# Nanobody mutations against a BRCT domain-containing protein

The target is a BRCT domain-containing protein from Bacteroidales, possibly a single domain of it.

Target sequence: MDDQPKTNNNYFNQPSEDVLEENEEHLSNYQITQNELENIDLIGKGIVITGNFSIEREEIKTFLMKIGGQIKSGITGKVDFVFAGEDCGWSKIQKINDLNQSKKANIRILNEADLNYLIKKYGI

Starting nanobody, numbered sequentially along its chain: EVKLVESGGGLVQPGGSLRLSCAASGSISDFVRIGWYRQTPGKQRDLVADITILSGINYGDSVKGRFTISRDNTKNTVYLQMNSLKPEDTAVYYCYGAIDIRNQYWGQGTQVTVSS

All structures and binding effects described here are computed rather than measured.

## Asp100Tyr/Ile101Thr

The first candidate alters the binder's CDR3, with the starting design as the reference. Asp100 only grazes target Ser54 and Glu112, whereas Ile101 rests against target Asn52, Phe53 and Glu86, its backbone hydrogen-bonded to Ser54 and Glu112.

Predicted affinity falls sharply. No reliable bound arrangement emerges, so the contacts cannot show whether the bulky tyrosine or the more polar threonine is responsible.

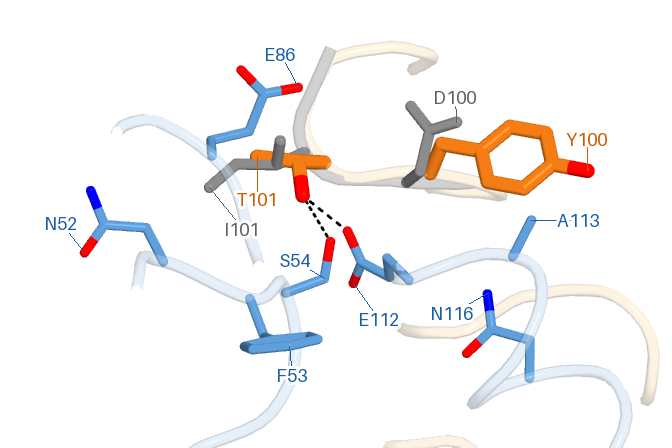
Asp100Tyr/Ile101Thr near target Asn52, Phe53, Ser54, Glu86 and Glu112, with old side chains gray, new ones orange and target residues blue. The close-ups each come from a single predicted structure, whose polar contacts are dashed; only those that persist from model to model count as bonds in the text.

## Thr52Ile/Asp100Val

Binder Thr52, in CDR2, lies against target Ile55 and Glu59 and hydrogen-bonds to the latter. It is mutated together with the lightly engaged Asp100.

The modelled effect is to reduce binding greatly. The nanobody cannot be placed with confidence. Isoleucine lacks threonine's hydrogen-bonding hydroxyl, a plausible cost, but neither mutation is isolated.

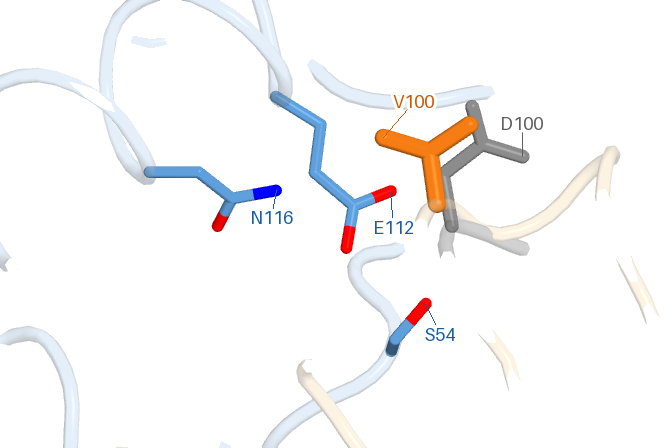
Asp100Val, superimposed on the reference pose, beside target Ser54, Glu112 and Asn116.

## Asp100Gln/Ile101Ser

Uncharged polar residues replace binder Asp100, at the interface margin, and Ile101, which covers target Asn52, Phe53 and Glu86.

The computed verdict is a large loss. There is no dependable complex to inspect, although serine may offer too little nonpolar surface for target Phe53.

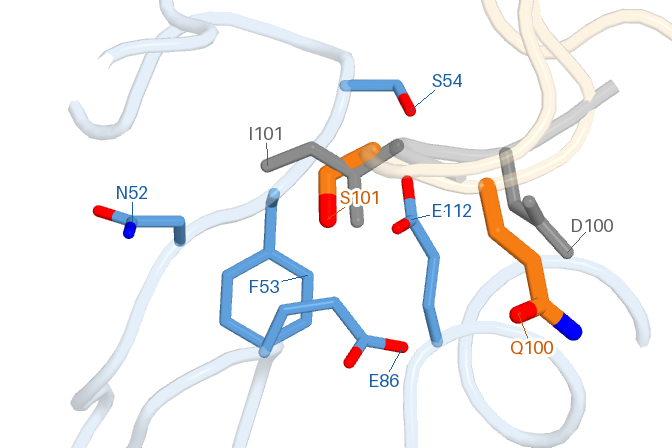
Asp100Gln/Ile101Ser with target Asn52, Phe53, Ser54, Glu86 and Glu112.

## Ile101Leu

This mutation exchanges binder Ile101, seated against target Asn52, Phe53 and Glu86, for its isomer.

Predicted affinity goes up, and the candidate becomes the reference. Leucine keeps those contacts and also packs against target Ser54, while its backbone retains the hydrogen bond to Ser54 and loses the one to Glu112. Branching one carbon farther from the backbone probably fits this loop surface better without sacrificing hydrophobicity.

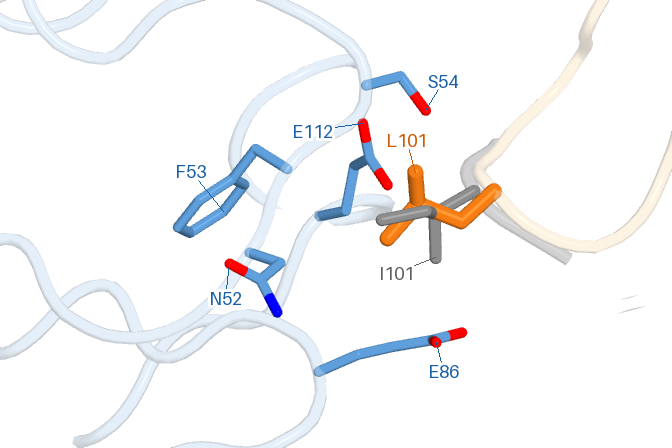
Ile101Leu among target Asn52, Phe53, Ser54, Glu86 and Glu112.

## Leu54Val

Binder Leu54, in CDR2, occupies a largely hydrophobic patch formed by target Ile55, Glu59, Phe63 and Ile119. Valine is one carbon shorter.

What the mutation does in the model is weaken binding severely. No trustworthy pose results, but since this is the only change, leucine's reach across the patch appears important.

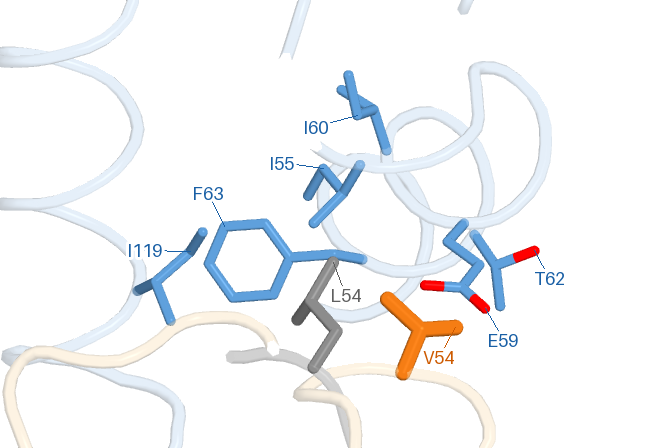
Leu54Val facing target Ile55, Glu59, Phe63 and Ile119.

## Ser55Gly/Asn58Lys

Both mutations lie in the binder's CDR2, where Ser55 brushes target Ile124 and Asn58 has no persistent partner.

The prediction for this pair is a gain, and both are carried forward. Lys58 forms a salt bridge with target Glu56, while Gly55 lightly touches target Glu59. Binder Arg33 also pairs with Glu56, binder Val32 shifts from target Ser54 to Ile55, and binder Thr52 leaves Ile55. Charge complementarity is a likely reason, though glycine's flexibility may contribute.

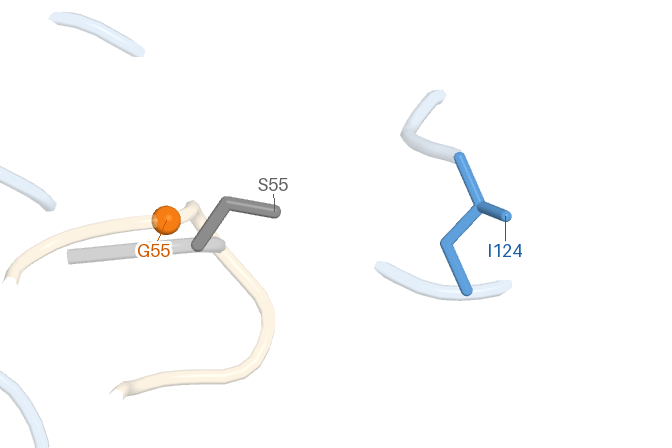
Ser55Gly with target Ile124.

## Leu101Lys/Arg102Tyr

In CDR3, binder Leu101 lies across target Asn52, Phe53, Ser54 and Glu86, and binder Arg102 makes a salt bridge with Glu86.

Predicted affinity for the double mutant drops steeply. Lys101 keeps its backbone bond but packs only against Glu86, while Tyr102 offers that glutamate a hydrogen bond in place of the salt bridge. Both the reduced nonpolar contact and the lost ion pair may matter.

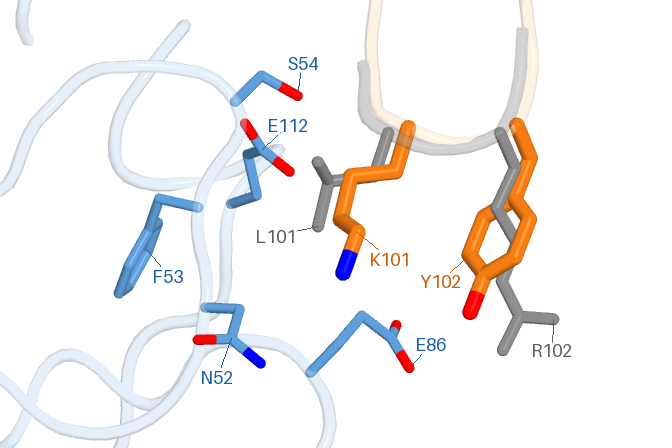
Leu101Lys/Arg102Tyr beside target Asn52, Phe53, Ser54, Glu86 and Glu112.

## Leu54Ala/Leu101Phe

This candidate shrinks binder Leu54, on the patch around target Phe63, and enlarges binder Leu101, on the loop around target Phe53.

The expected effect is to reduce binding. Ala54 retains target Glu59 and Ile119 but no longer reaches Ile55 or Phe63, whereas Phe101 preserves most of leucine's contacts. Binder Arg33 loses its bonds to target Ser54 and Glu56, despite new contacts elsewhere. The underfilled patch is a plausible cause, although the mutations are not separated.

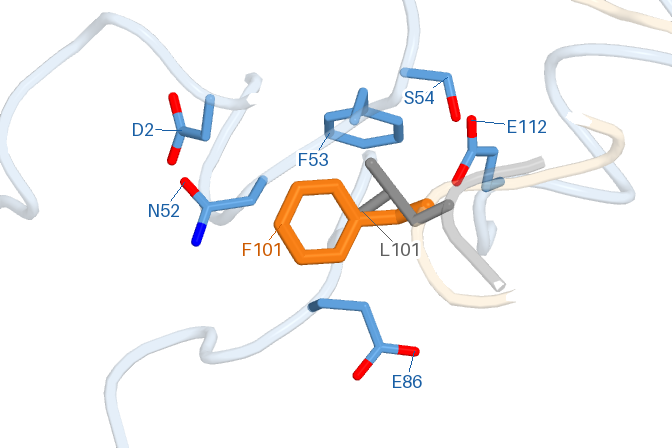
Leu101Phe near target Asn52, Phe53, Ser54, Glu86 and Glu112.

## Ser29Ile/Gln104Gly

Binder Ser29, in CDR1, scarcely reaches target Lys120, and Gln104, in CDR3, makes no lasting contact.

The calculation returns a gain, so both mutations join the reference. Ile29 settles against Lys120, and binder Val32 regains target Ser54, while Gly104 remains unengaged. Lysine's long hydrocarbon stem can support a nonpolar neighbour, which may explain the result, but an indirect effect of glycine on CDR3 is also possible.

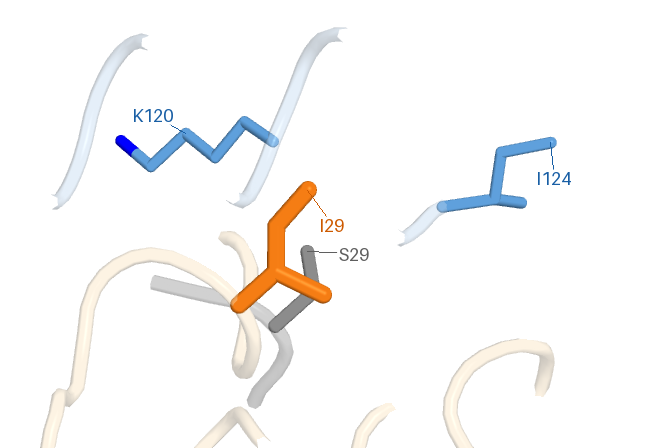
Ser29Ile beside target Lys120 and Ile124.

## Lys58Glu

This mutation reverses the charge of binder Lys58, the salt-bridge partner of target Glu56.

Predicted affinity goes down. Glu58 finds no stable contact, as expected for an acid placed near another acid. The single change supports a preference for positive charge here, although it does not distinguish lost attraction from added repulsion.

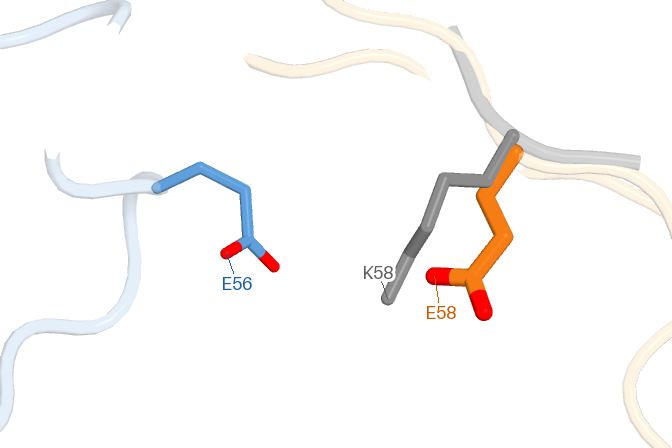
Lys58Glu with target Glu56.

## Ile29Asn/Leu101Tyr

Binder Ile29, against target Lys120, becomes polar, and binder Leu101, against the target's Phe53 loop and Glu86, becomes aromatic.

Together they leave modelled binding about as it was, and the reference is retained. Asn29 contacts target Ile124 instead of Lys120. Tyr101 lies against target Pro5, Asn52, Phe53 and Glu86, with backbone bonds to Ser54 and Glu112, and binder Arg102 adds a salt bridge to target Asp87. A large aromatic ring thus seems tolerable at position 101, though opposing effects could be cancelling.

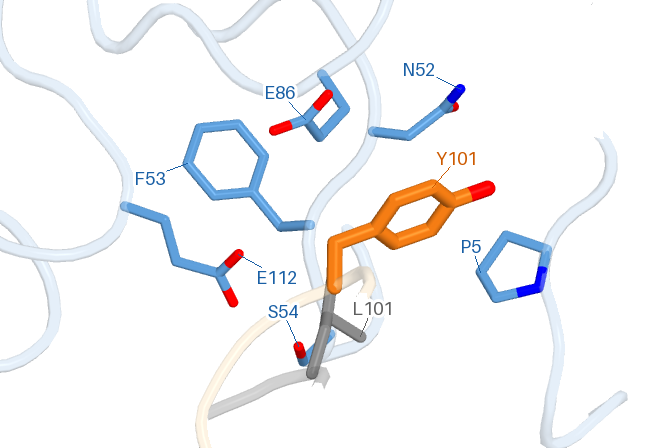
Leu101Tyr among target Pro5, Asn52, Phe53, Ser54, Glu86 and Glu112.

## Thr52Val/Gly55Ala

Both binder residues face target Glu59, Thr52 through packing and a hydrogen bond, Gly55 only marginally.

The modelled verdict is a heavy loss. No convincing complex forms. Valine resembles threonine in shape but lacks its hydroxyl, which suggests a role for the hydrogen bond. Alanine might also restrict a loop conformation that glycine allows.

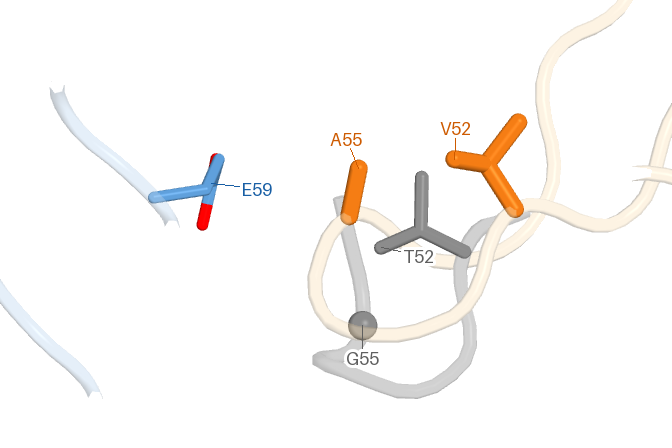
Thr52Val/Gly55Ala beside target Glu59.

## Thr52Asp/Leu101Glu

Acidic residues replace binder Thr52, bonded to target Glu59, and binder Leu101, which spans target Asn52, Phe53, Ser54 and Glu86.

Predicted affinity declines greatly. The binding geometry is too uncertain to interpret, but both mutations bring negative charge toward target glutamates, making repulsion a reasonable inference.

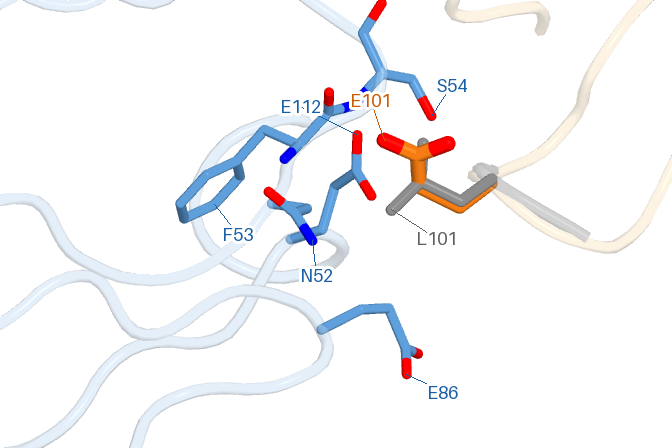
Leu101Glu from the double mutant, with target Asn52, Phe53, Ser54, Glu86 and Glu112.

## Leu101Glu

Here binder Leu101, on the target's Phe53 loop and Glu86, is the only residue mutated.

Its replacement cuts predicted binding sharply. Glu101 keeps the backbone bond to target Ser54 and contact with Glu86, but loses the packing against Asn52, Phe53 and Ser54 and sits close to the like-charged Glu112. The backbone bond apparently cannot compensate for a side chain that suits neither the nonpolar surface nor its acidic surroundings.

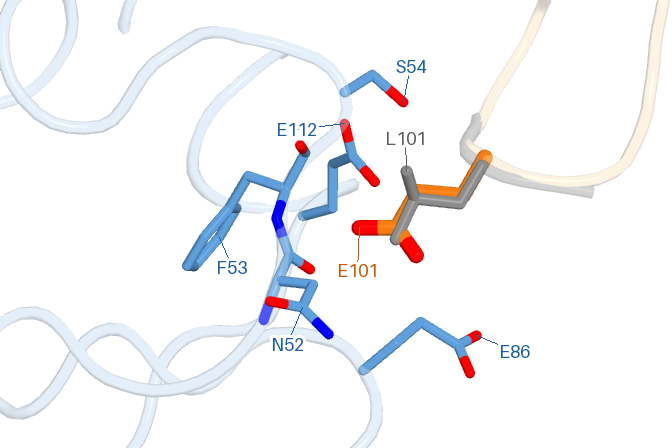
Leu101Glu alone, with target Asn52, Phe53, Ser54, Glu86 and Glu112.

## Gly56Ala/Leu101His

Binder Gly56, in CDR2, hydrogen-bonds through its backbone to target Glu59. It is mutated alongside Leu101, which covers the target's Phe53 loop.

The computation registers a large loss. Ala56 keeps its bond and adds packing against Glu59. His101 makes backbone bonds to target Ser54 and Glu112 but packs only against Glu86. Like lysine and glutamate, the polar histidine gives up Asn52 and Phe53, a likely cost, though strain from alanine cannot be excluded.

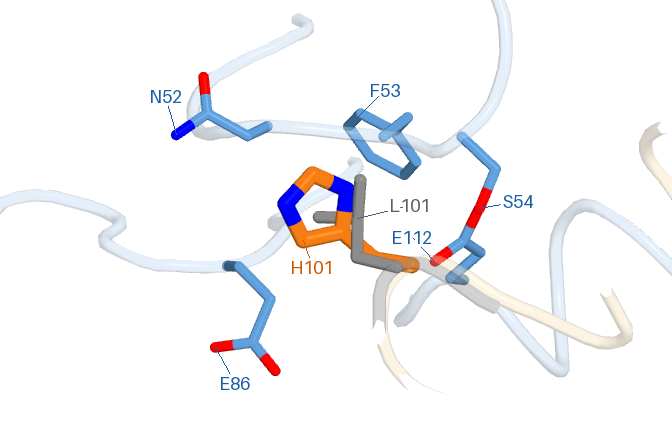
Leu101His near target Asn52, Phe53, Ser54, Glu86 and Glu112.

## Leu54Val/Leu101Phe

Both binder positions remain hydrophobic in this candidate. Beforehand, Leu54 touches target Ile55, Glu59, Phe63 and Ile119, and Leu101 the Phe53 loop and Glu86.

Predicted affinity is much lower. Val54 misses only Phe63, while Phe101 still meets target Asn52, Phe53 and Glu86. Binder Thr52 also disengages from target Glu59, and binder Val32 from target Ile55. Since Leu54Val alone is also strongly disfavoured, it is the likelier cause. The contacts do not clearly explain why the earlier pairing with the smaller alanine costs less against its own reference.

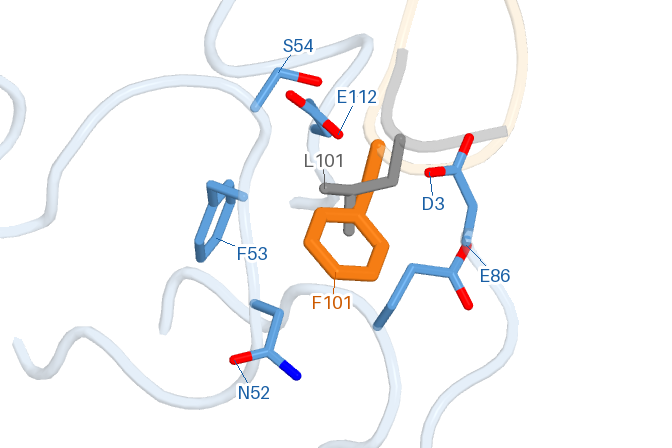
Leu101Phe beside target Asn52, Phe53, Ser54, Glu86 and Glu112.

## Asp30Gly/Ile99Tyr

Binder Asp30, in CDR1, forms a salt bridge with target Lys120, while Ile99, in CDR3, just skims target Asn116.

The pair's computed effect is to weaken binding substantially. Gly30 hardly touches Lys120, and Tyr99 remains marginal at Asn116. The missing salt bridge is the visible explanation, although tyrosine's bulk could also disturb the nanobody itself.

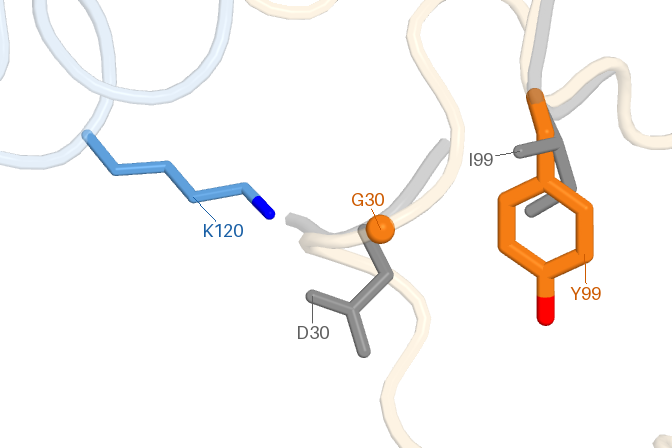
Asp30Gly/Ile99Tyr with target Lys120.

## Ser29Ile/Ser55Gly/Asn58Lys/Ile101Leu/Gln104Gly

The best design overall carries these five mutations. It is predicted to bind far better than the starting nanobody, with moderate confidence in its modelled interface.

Final sequence: EVKLVESGGGLVQPGGSLRLSCAASGSIIDFVRIGWYRQTPGKQRDLVADITILGGIKYGDSVKGRFTISRDNTKNTVYLQMNSLKPEDTAVYYCYGAIDLRNGYWGQGTQVTVSS

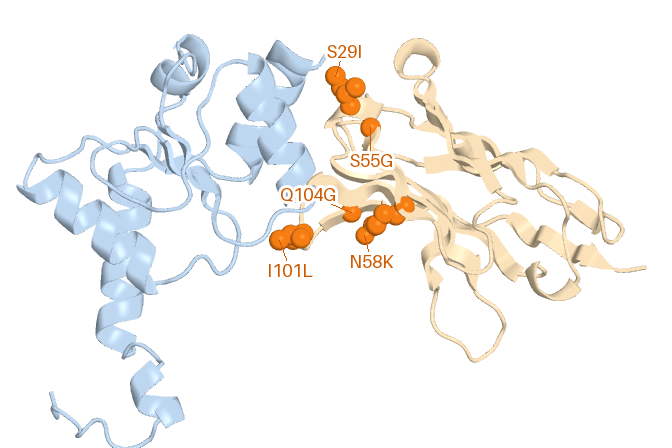
The whole final complex, with the target pale blue, the binder pale orange and side chains that differ from the start as orange spheres.

The predictions favour two hydrophobic anchors on the binder. Position 54 is best served by leucine, long enough to reach target Phe63 as well as Ile55 and Ile119. Position 101 prefers leucine against target Asn52, Phe53 and Ser54, with tyrosine possibly tolerated.

Around these anchors, the favoured design matches the target's charges: binder Lys58 pairs with target Glu56, binder Arg102 with target Glu86, and binder Asp30 with target Lys120, which also supports the nonpolar binder Ile29. Binder Thr52 and the Gly56 backbone hydrogen-bond to target Glu59, and binder Arg33 to the backbone of target Ser54. Of these surrounding positions, only 58 is tested alone, so the others are less certain.

The predictions argue against shortening binder residue 54, placing small polar residues, histidine or charges at 101, and putting acids near the target's glutamates. More tentatively, they favour preserving the hydroxyl at binder position 52 and the salt bridges at 30 and 102.